# Antibody Fv design against a CENP-V/GFA domain-containing protein

The target is a CENP-V/GFA domain-containing protein from Pseudomonadota.

Target sequence: MAITGGCLCGAVRFAIEAEAPIGVRQCWCRVCQRLGAGSGTVNAIFASEAVTVSGPLTDYVSTADSGSVMHRRFCARCGTPVFSEAEPRPHQIVVRAGTLDDPELAPPGAVIWTKSAPSWACFDPSLPLIEGQAPPAAS

Starting Fv: VH: QVQLVQSGAEVKKPGSSVKVSCKASGGTSTYYYIHWVRQAPGQGLEWIGRIDLNSGYTNYNQKFKGRATITADKSTSTAYMELSSLRSEDTAVYYCARGKGSSSTGLIYWGQGTLVTVSS VL: QIQLTQSPSSLSASVGDRVTITCSASSSVNFIYWYQQKPGKAPKAWIYYTDKLQSGVPSRFSGSGSGTDYTLTISSLQPEDFATYYCQQGDSLPLTFGGGTKVEIK

Predicted starting complex, target first:
């Protein structure tokens, strides 16, 4: 009944009391390219109250151009990016799809920030391609 | 089982400060927020702020305009809330609380409350 | 910040009555939390995600709503339901609560 996952070294583990993400997007903004080692990140959105986590997380805090405070959480031991949280939306948490034990649970529904993608990037042509920011996920 | 145990009642004079503690124990999560909520006599609930017990990062209700300072000692799993420049309207029961999920905004676990009385 | 208005602020009802408490948000929210508080005690989490009962909450309680309008209903009021009920939003910081609805048993 729970979606599970963790970091590369196994020190961070999480459980999500949900059957599916609220939404999933692959993001090619320059921040996500740096986090995802060049290929952006696939970001699965869940309710914050559904996610329980243990292990050594480090929190990188930054302010977006919009003034939104962003928390990017990663394993302090192995560096795996695990979560992202936006303070304007405290009821939602983003889980990096690559940290899911079953990554088939988070197929992207759209590709966003395509205008920032390098010319060698390849996208699934059947998905919506959004040049910039996607509309907020419906709950 | 998650438990939140707070420090004892305080009586303070206007203009002074109070620091309330909240020790968390139990549960399996090592990453969570501790929230502070107060309730004046006969009144409703008012959120003061929260602290990430792992990183020390804080969020505050702007109403408290820098009078509230929330801190934590990760080694003892203890959060603190200090309120300065006390006024009579700060007389309230101060609660710490925690959600089910690591970042949840619903408050399932509550401390027993700490009565702070501000009188001249 | 999102303001929550509860109605009524207080009510008296008889054992067995159906009681409905409303919570209206100043802007759309995704869900509401409800708390029960008895005099001298900390609040207890009662309903989460609008309509899901916390463990141990009697089935005579239910929650519903969407957008800006939410309700808590007690289908058959019991003497132990004497308490104040608060709604809370978690869509934005600061977290905010409704003003409370005091339920008294005749």
């Amino acid at each position: 009944m729970a979606i599970t996952g963790g970091c590369l070294c196994g020190a961070v583990r999480f459980a999500i009391e949900a059957e599916a993400p609220i939404g999933v997007r692959q993001c090619w903004c320059r921040v996500c390219q740096r986090l995802g080692a060049g290929s952006g990140t696939v970001n699965a959105i869940f309710a914050s109250e559904a996610v329980t986590v243990s292990g050594p997380l480090t929190d990188y805090v930054s302010t977006a151009d919009s003034g939104s405070v962003m928390h990017r959480r990663f394993c302090a031991r192995c560096g795996t990016p695990v979560f992202s949280e936006a303070e304007p939306r405290p009821h939602q948490i983003v889980v990096r799809a690559g940290t899911l034990d079953d990554p088939e649970l988070a197929p992207p529904g759209a590709v966003i920030w395509t205008k920032s993608a390098p010319s060698w990037a390849c996208f699934d042509p059947s998905l919506p391609l959004i040049e910039g920011q996607a509309p907020p996920a419906a709950s | 089982q998650v438990q939140l145990v707070q420090s004892g009642a305080e009586v303070k004079k206007p203009g002074s400060s109070v620091k309330v503690s909240c020790k968390a124990s139990g549960g399996t999560s090592t990453y969570y927020y501790i929230h502070w909520v107060r309730q004046a006599p006969g009144q409703g609930l008012e959120w003061i702020g929260r602290i990430d017990l792992n990183s020390g990062y804080t969020n505050y209700n702007q109403k408290f305009k820098g009078r509230a300072t929330i801190t934590a000692d990760k080694s003892t799993s203890t959060a603190y809330m200090e309120l300065s420049s006390l006024r009579s309207e700060d007389t309230a029961v101060y609660y710490c609380a925690r959600g089910k999920g690591s970042s949840s905004t619903g408050l399932i676990y509550w401390g027993q409350g700490t009565l702070v009385t501000v009188s001249s | 910040q999102i303001q929550l208005t509860q109605s009524p602020s207080s009510l008296s009802a008889s054992v067995g009555d159906r009681v409905t408490i409303t919570c209206s948000a100043s802007s759309s929210v995704n869900f509401i939390y409800w708390y029960q508080q008895k005099p001298g005690k900390a609040p207890k989490a009662w309903i989460y995600y609008t309509d899901k009962l916390q463990s141990g909450v009697p089935s005579r309680f239910s929650g519903s709503g969407s957008g800006t309008d939410y309700t808590l209903t007690i289908s058959s009021l019991q003497p132990e339901d004497f308490a104040t009920y608060y709604c809370q939003q978690g869509d934005s910081l600061p977290l905010t609560f409704g003003g409370g609805t005091k339920v008294e048993i005749k």

All structures and outcomes here are computed predictions, not measurements.

## Heavy-chain loops and nearby light-chain contacts

Problem. Binder residues carry HC (heavy chain) or LC (light chain), numbered sequentially along each chain; the rest are the target's. HC L107I changes a CDR-H3 leucine with no stable target contact. Is it a predicted upgrade or downgrade?

Solution. A downgrade from the parent, the best design so far. Isoleucine makes no stable contact either, and LC Leu93 loses its packing on Pro90, suggesting an indirect effect.

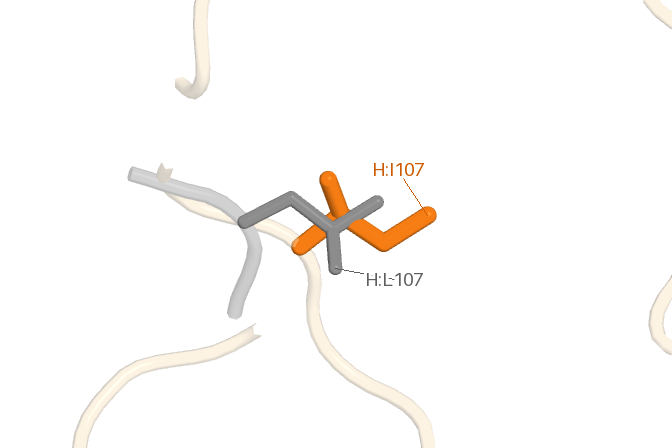
HC L107I, old side chain gray and new orange; target residues, blue in close-ups, are too distant to appear. The close-ups each come from a single predicted structure, whose polar contacts are dashed; the text counts only contacts that most of the models share.

Problem. HC G101Y replaces a CDR-H3 glycine that grazes Ser48, Glu49, Val51 and Thr52. Is the variant predicted to bind more strongly than the parent?

Solution. No, far more weakly, and it has no reliable pose. The loop may need glycine's small size or flexibility.

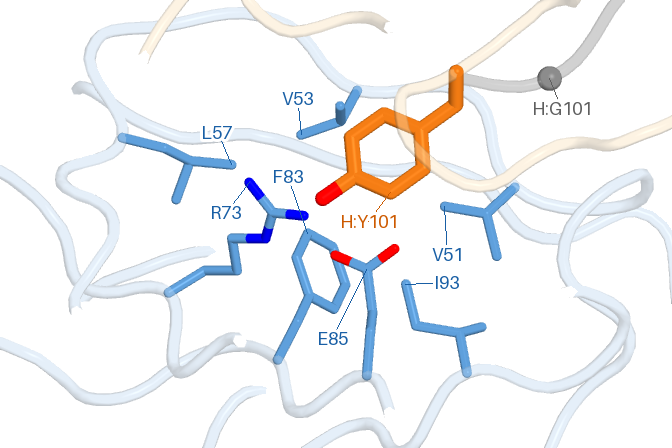
HC G101Y with target residues including Val51, Val53 and Phe83.

Problem. HC Y31T/Y57N/S103E edits all three heavy-chain loops. HC Tyr31 packs against Val53, Leu57 and Arg73 and hydrogen-bonds to Arg73 and Glu85; HC Tyr57 contacts Val61, His71 and Glu87; HC Ser103 hydrogen-bonds to Glu85. What is the predicted consequence?

Solution. Greatly reduced binding, without a dependable pose. Losing two rings and placing an acid near Glu85 could each contribute.

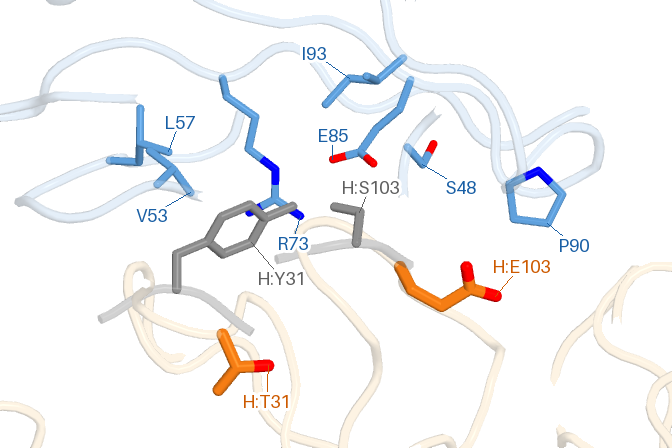
HC Y31T/S103E with target residues including Leu57, Arg73 and Glu85.

Problem. HC Y33F removes the hydroxyl from a CDR-H1 tyrosine that hydrogen-bonds to Arg73. Would modelled binding be better or worse?

Solution. Worse. Phenylalanine only brushes Arg73, so the hydrogen bond probably matters.

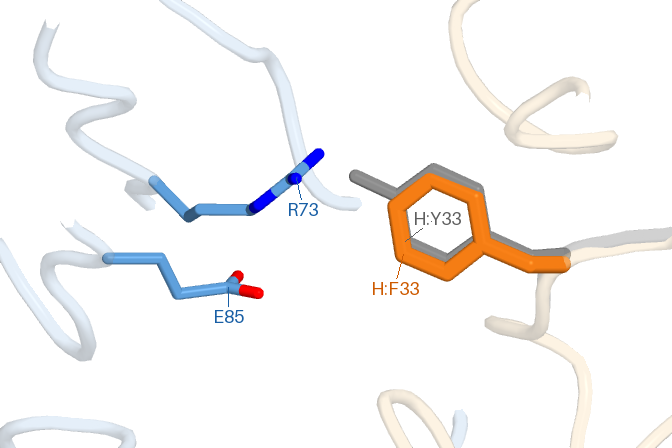
HC Y33F with target Arg73 and Glu85.

Problem. HC Y57E replaces the CDR-H2 tyrosine that lies against Val61, His71 and Glu87 and hydrogen-bonds to the last. Is this a predicted upgrade or downgrade?

Solution. A large downgrade, leaving the pose uncertain. Glutamate likely forfeits the ring's packing and repels Glu87.

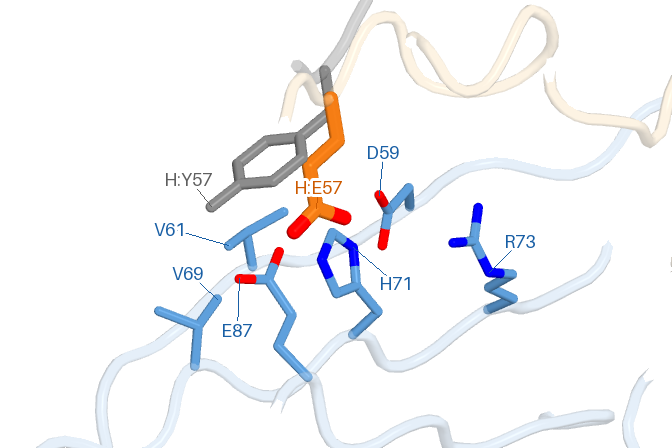
HC Y57E laid onto the parent's pose, with target residues including Val61, His71 and Glu87.

Problem. HC S102D comes with LC Y48F/D91T. HC Ser102 hydrogen-bonds to the backbones of Val51 and Val53, framework LC Tyr48 rests on Glu49, and LC Asp91 in CDR-L3 rests on His91. Is predicted binding stronger?

Solution. No, much weaker, and the binder cannot be placed reliably. Aspartate may fit poorly against the target's backbone, but no edit can be singled out.

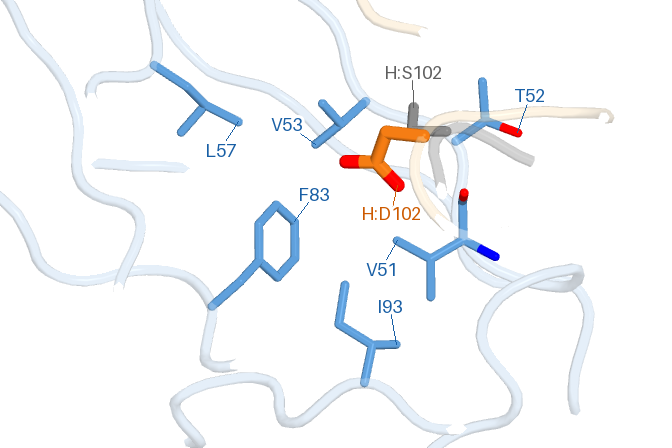
HC S102D laid onto the parent's pose, with target residues including Val51 and Val53.

## CDR-H1 and the light-chain loops

Problem. HC S29Y replaces a CDR-H1 serine that hydrogen-bonds to the Val53 backbone. What happens to predicted binding?

Solution. It is essentially unaltered, and the parent stays. Tyrosine packs against Thr52, perhaps offsetting the lost bond.

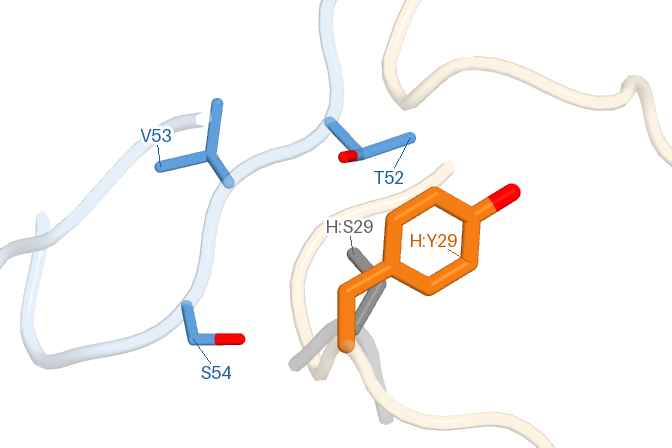
HC S29Y with target Thr52, Val53 and Ser54.

Problem. LC N30D changes a CDR-L1 asparagine that hydrogen-bonds to His91 and Ser139. Should we expect better or worse binding?

Solution. Better, and this variant becomes the parent. Aspartate keeps both bonds and now also packs against both partners, while HC Ser104 gains a hydrogen bond to Glu49. A carboxylate may be the better acceptor for histidine and serine donors.

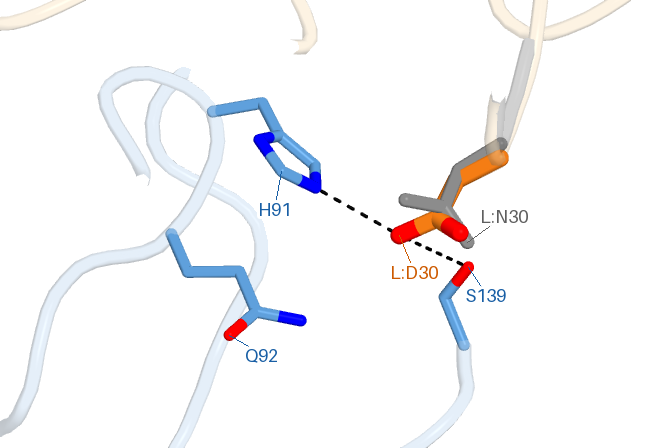
LC N30D with target His91, Gln92 and Ser139.

Problem. LC L93W enlarges a CDR-L3 leucine that sits against Pro90. For predicted binding, is it an upgrade or a downgrade?

Solution. A large downgrade. Tryptophan packs against Glu87 and Pro90 and hydrogen-bonds to the Glu87 backbone, and HC Arg50 gains a salt bridge to Glu87. These gains do not explain the result.

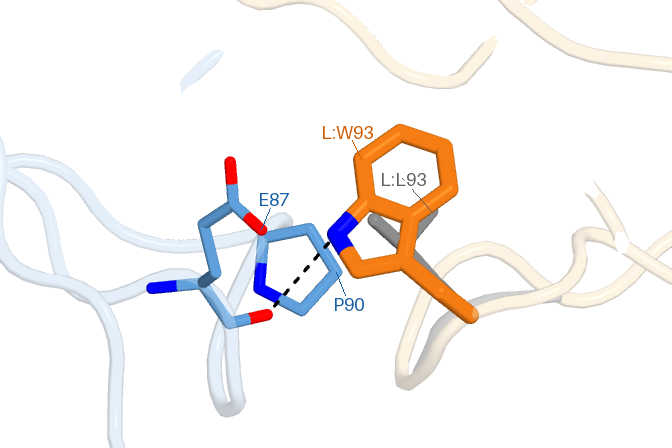
LC L93W with target Glu87 and Pro90.

Problem. LC L93P replaces the same leucine beside Pro90. Is this a stronger predicted binder than the parent?

Solution. No, weaker. Proline leaves Pro90 and only grazes Glu87. HC Tyr57 loses Glu87 and HC Ser102 its bond to Val53, although CDR-H1 gains contacts with Thr52 and Val53. Leucine's shape seems to fit better than either replacement.

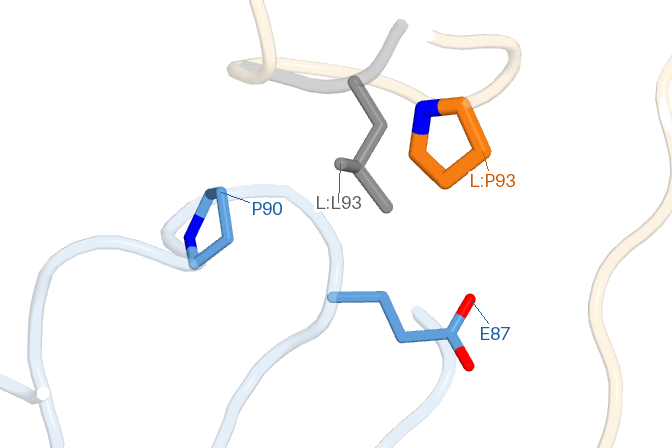
LC L93P with target Glu87 and Pro90.

## CDR-H3 and its surroundings

Problem. Consider HC S29T/S103W/G106S. HC Ser29 hydrogen-bonds to the Val53 backbone, HC Ser103 to Glu85, and the backbone of HC Gly106 to Glu49. What is the predicted consequence?

Solution. Enhanced binding, so all three edits carry forward. HC Trp103 nestles against Val53, Leu57, Arg73, Phe83 and Ile93, HC Ser106 hydrogen-bonds to Glu49, and HC Thr29 skims Thr52 and Val53. Glu85 gains a hydrogen bond from HC Tyr33 and a salt bridge from HC Arg50, while HC Asp52 loses its bridge to Arg73. Covering a largely hydrophobic patch with tryptophan is a plausible benefit, though this variant does not isolate it.

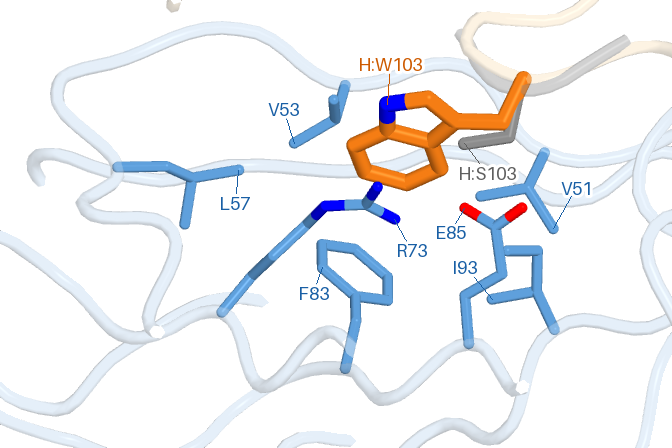
HC S103W with target residues including Val53, Leu57, Phe83 and Ile93.

Problem. HC S104Q lengthens a serine that packs against and hydrogen-bonds to Glu49. Would computed binding be better or worse?

Solution. Far worse. Glutamine still touches Glu49 but bonds to its backbone instead. HC Asp52 regains its bridge, yet HC Ser102 loses its backbone pairing with Val51, suggesting that the longer side chain displaces the loop.

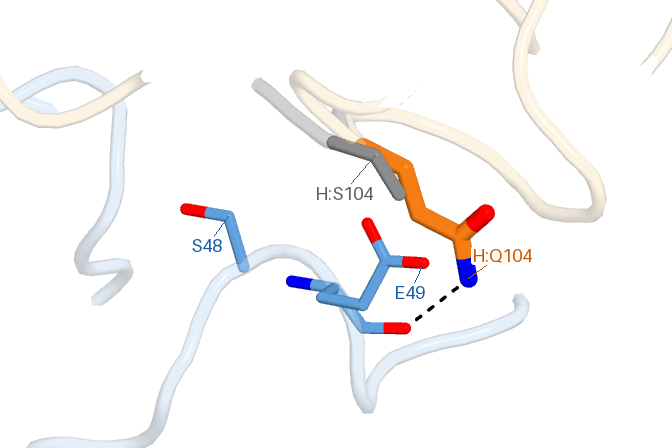
HC S104Q with target Ser48 and Glu49.

Problem. HC T105F replaces a threonine resting on Pro90. Is it a predicted upgrade or downgrade?

Solution. A downgrade. Phenylalanine keeps that contact and its backbone bonds to Glu49, but HC Trp103 loses Leu57, HC Tyr33 loses Glu85, and the HC Ser104 bond moves to the Glu49 backbone. The ring probably shifts its neighbours.

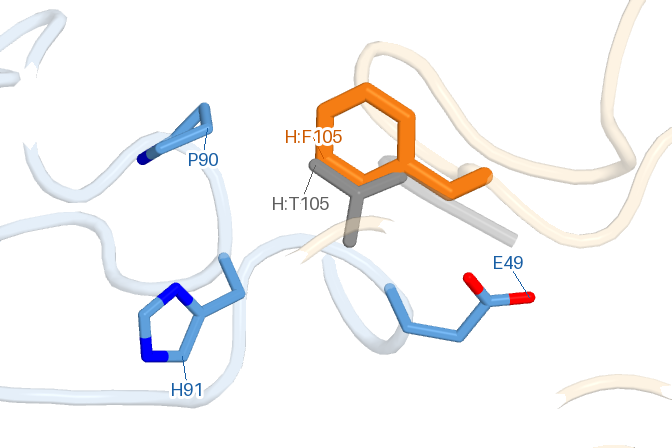
HC T105F with target Glu49, Pro90 and His91.

Problem. HC Y31N/W103T comes with LC D91Y. In the parent, HC Tyr31 contacts Val53, Gly55 and Leu57, HC Trp103 covers the hydrophobic patch, and LC Asp91 touches His91. Is predicted binding stronger?

Solution. No, far weaker. HC Thr103 reaches only Glu85 and Ile93, HC Asn31 touches Leu57 and hydrogen-bonds to Arg73, and LC Tyr91 adds a backbone bond to His91. Glu85 loses HC Tyr33 and HC Arg50. Lost aromatic packing is a likely cause, but the edits cannot be separated.

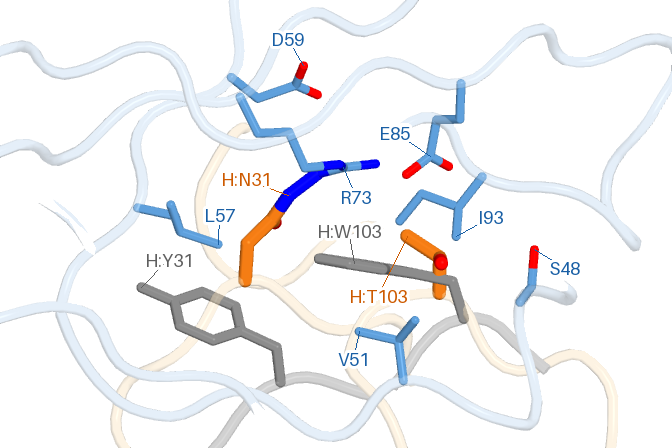
HC Y31N/W103T with target residues including Leu57, Arg73, Glu85 and Ile93.

Problem. HC S102G removes the side chain of the serine bonded to the Val51 and Val53 backbones. How does modelled binding respond?

Solution. It is reduced. Glycine scarcely meets Val51, and HC Ser104 loses its bond to Glu49. New contacts from HC Lys100 to Thr52 and HC Trp103 to Glu85 apparently cannot compensate for a looser loop.

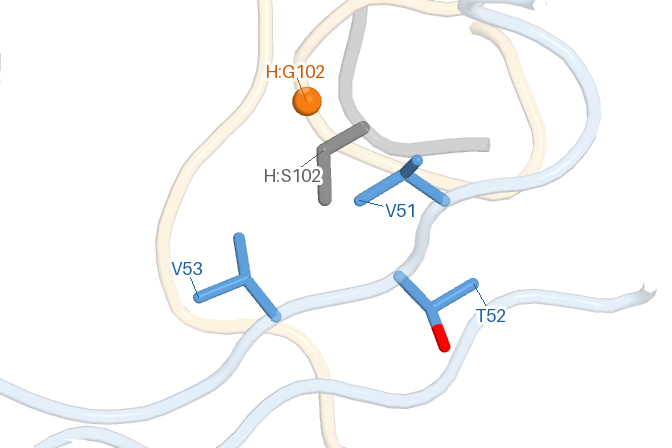
HC S102G with target Val51, Thr52 and Val53.

Problem. HC G101R comes with LC Y49P/L93P. HC Gly101 grazes Glu49 and its neighbours, LC Tyr49 in CDR-L2 lies against Ala47 and Glu49, and LC Leu93 against Pro90. Would predicted binding be better or worse?

Solution. Far worse. HC Arg101 contacts Glu17, Glu49, Ala50 and Val51, but HC Lys100 loses its salt bridge to Glu17. LC Pro49 has no lasting contact, while LC Pro93 touches Pro88 and Pro90. The lost bridge, lost ring and proline's backbone constraints may all contribute.

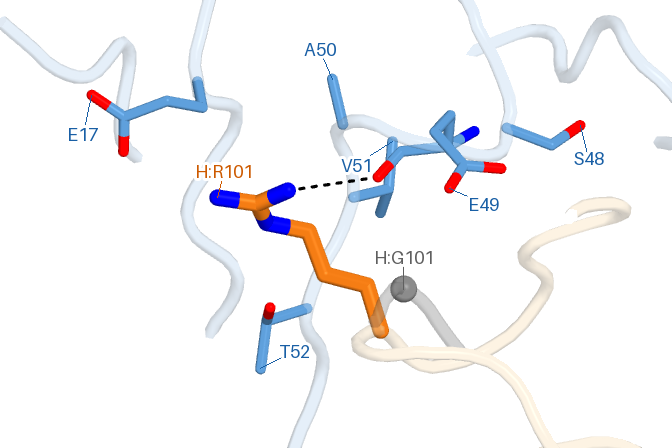
HC G101R with target residues including Glu17, Glu49 and Val51.

## CDR-H1 beside the target strand

Problem. HC T29F replaces the threonine that skims Thr52 and Val53. Is it a predicted upgrade or downgrade?

Solution. An upgrade, and it is kept. Phenylalanine has no stable target contact; HC Tyr32 gains packing on Thr52, while HC Tyr31 loses Leu57. The loop may settle differently, but the contacts give no clear explanation.

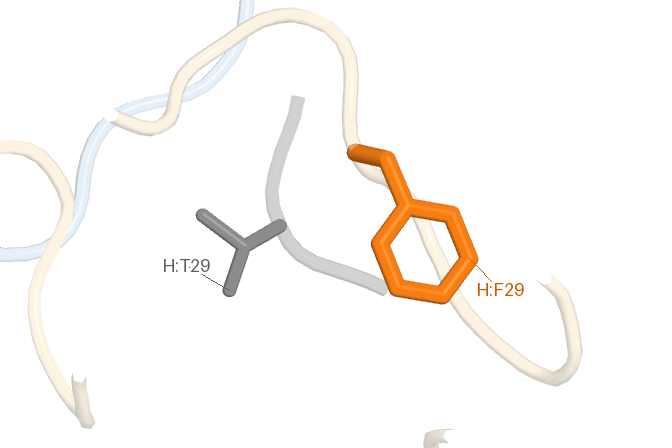
HC T29F, with the earlier binder laid onto the new pose and no target residue near enough to appear.

## The whole interface

The best design carries HC S29F/S103W/G106S and LC N30D. It has a confidently modelled interface and is predicted to bind far better than the start.

Its sequence: VH: QVQLVQSGAEVKKPGSSVKVSCKASGGTFTYYYIHWVRQAPGQGLEWIGRIDLNSGYTNYNQKFKGRATITADKSTSTAYMELSSLRSEDTAVYYCARGKGSWSTSLIYWGQGTLVTVSS VL: QIQLTQSPSSLSASVGDRVTITCSASSSVDFIYWYQQKPGKAPKAWIYYTDKLQSGVPSRFSGSGSGTDYTLTISSLQPEDFATYYCQQGDSLPLTFGGGTKVEIK

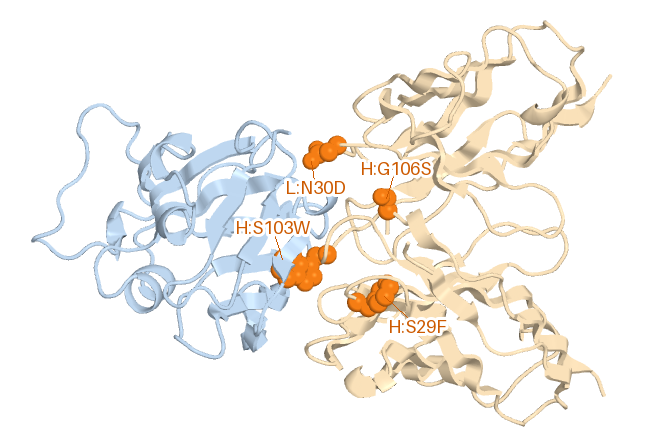
The final complex, target pale blue and binder pale orange, with side chains that differ from the start as orange spheres.

The predictions favor a CDR-H3 with tryptophan at HC 103, covering Val51, Val53, Leu57, Phe83 and Ile93. Its neighbours do best small: HC Gly101, HC Ser102 pairing with the target strand, and HC Ser104, HC Thr105 and HC Ser106 hydrogen-bonding to Glu49. HC Lys100 supplies a salt bridge to Glu17.

Around that loop, they favor tyrosines at HC 31, HC 33 and HC 57, facing Val53, Arg73 and Glu87 respectively. They also favor aspartate at LC 30 for His91 and Ser139, leucine at LC 93 for Pro90, and phenylalanine at HC 29, whose benefit appears indirect.

They disfavor bulky residues flanking HC Trp103, an acid at HC 57, removing the hydroxyl of HC Tyr33 or the side chain of HC Ser102, and tryptophan or proline at LC 93. Added contacts alone do not ensure better predicted binding.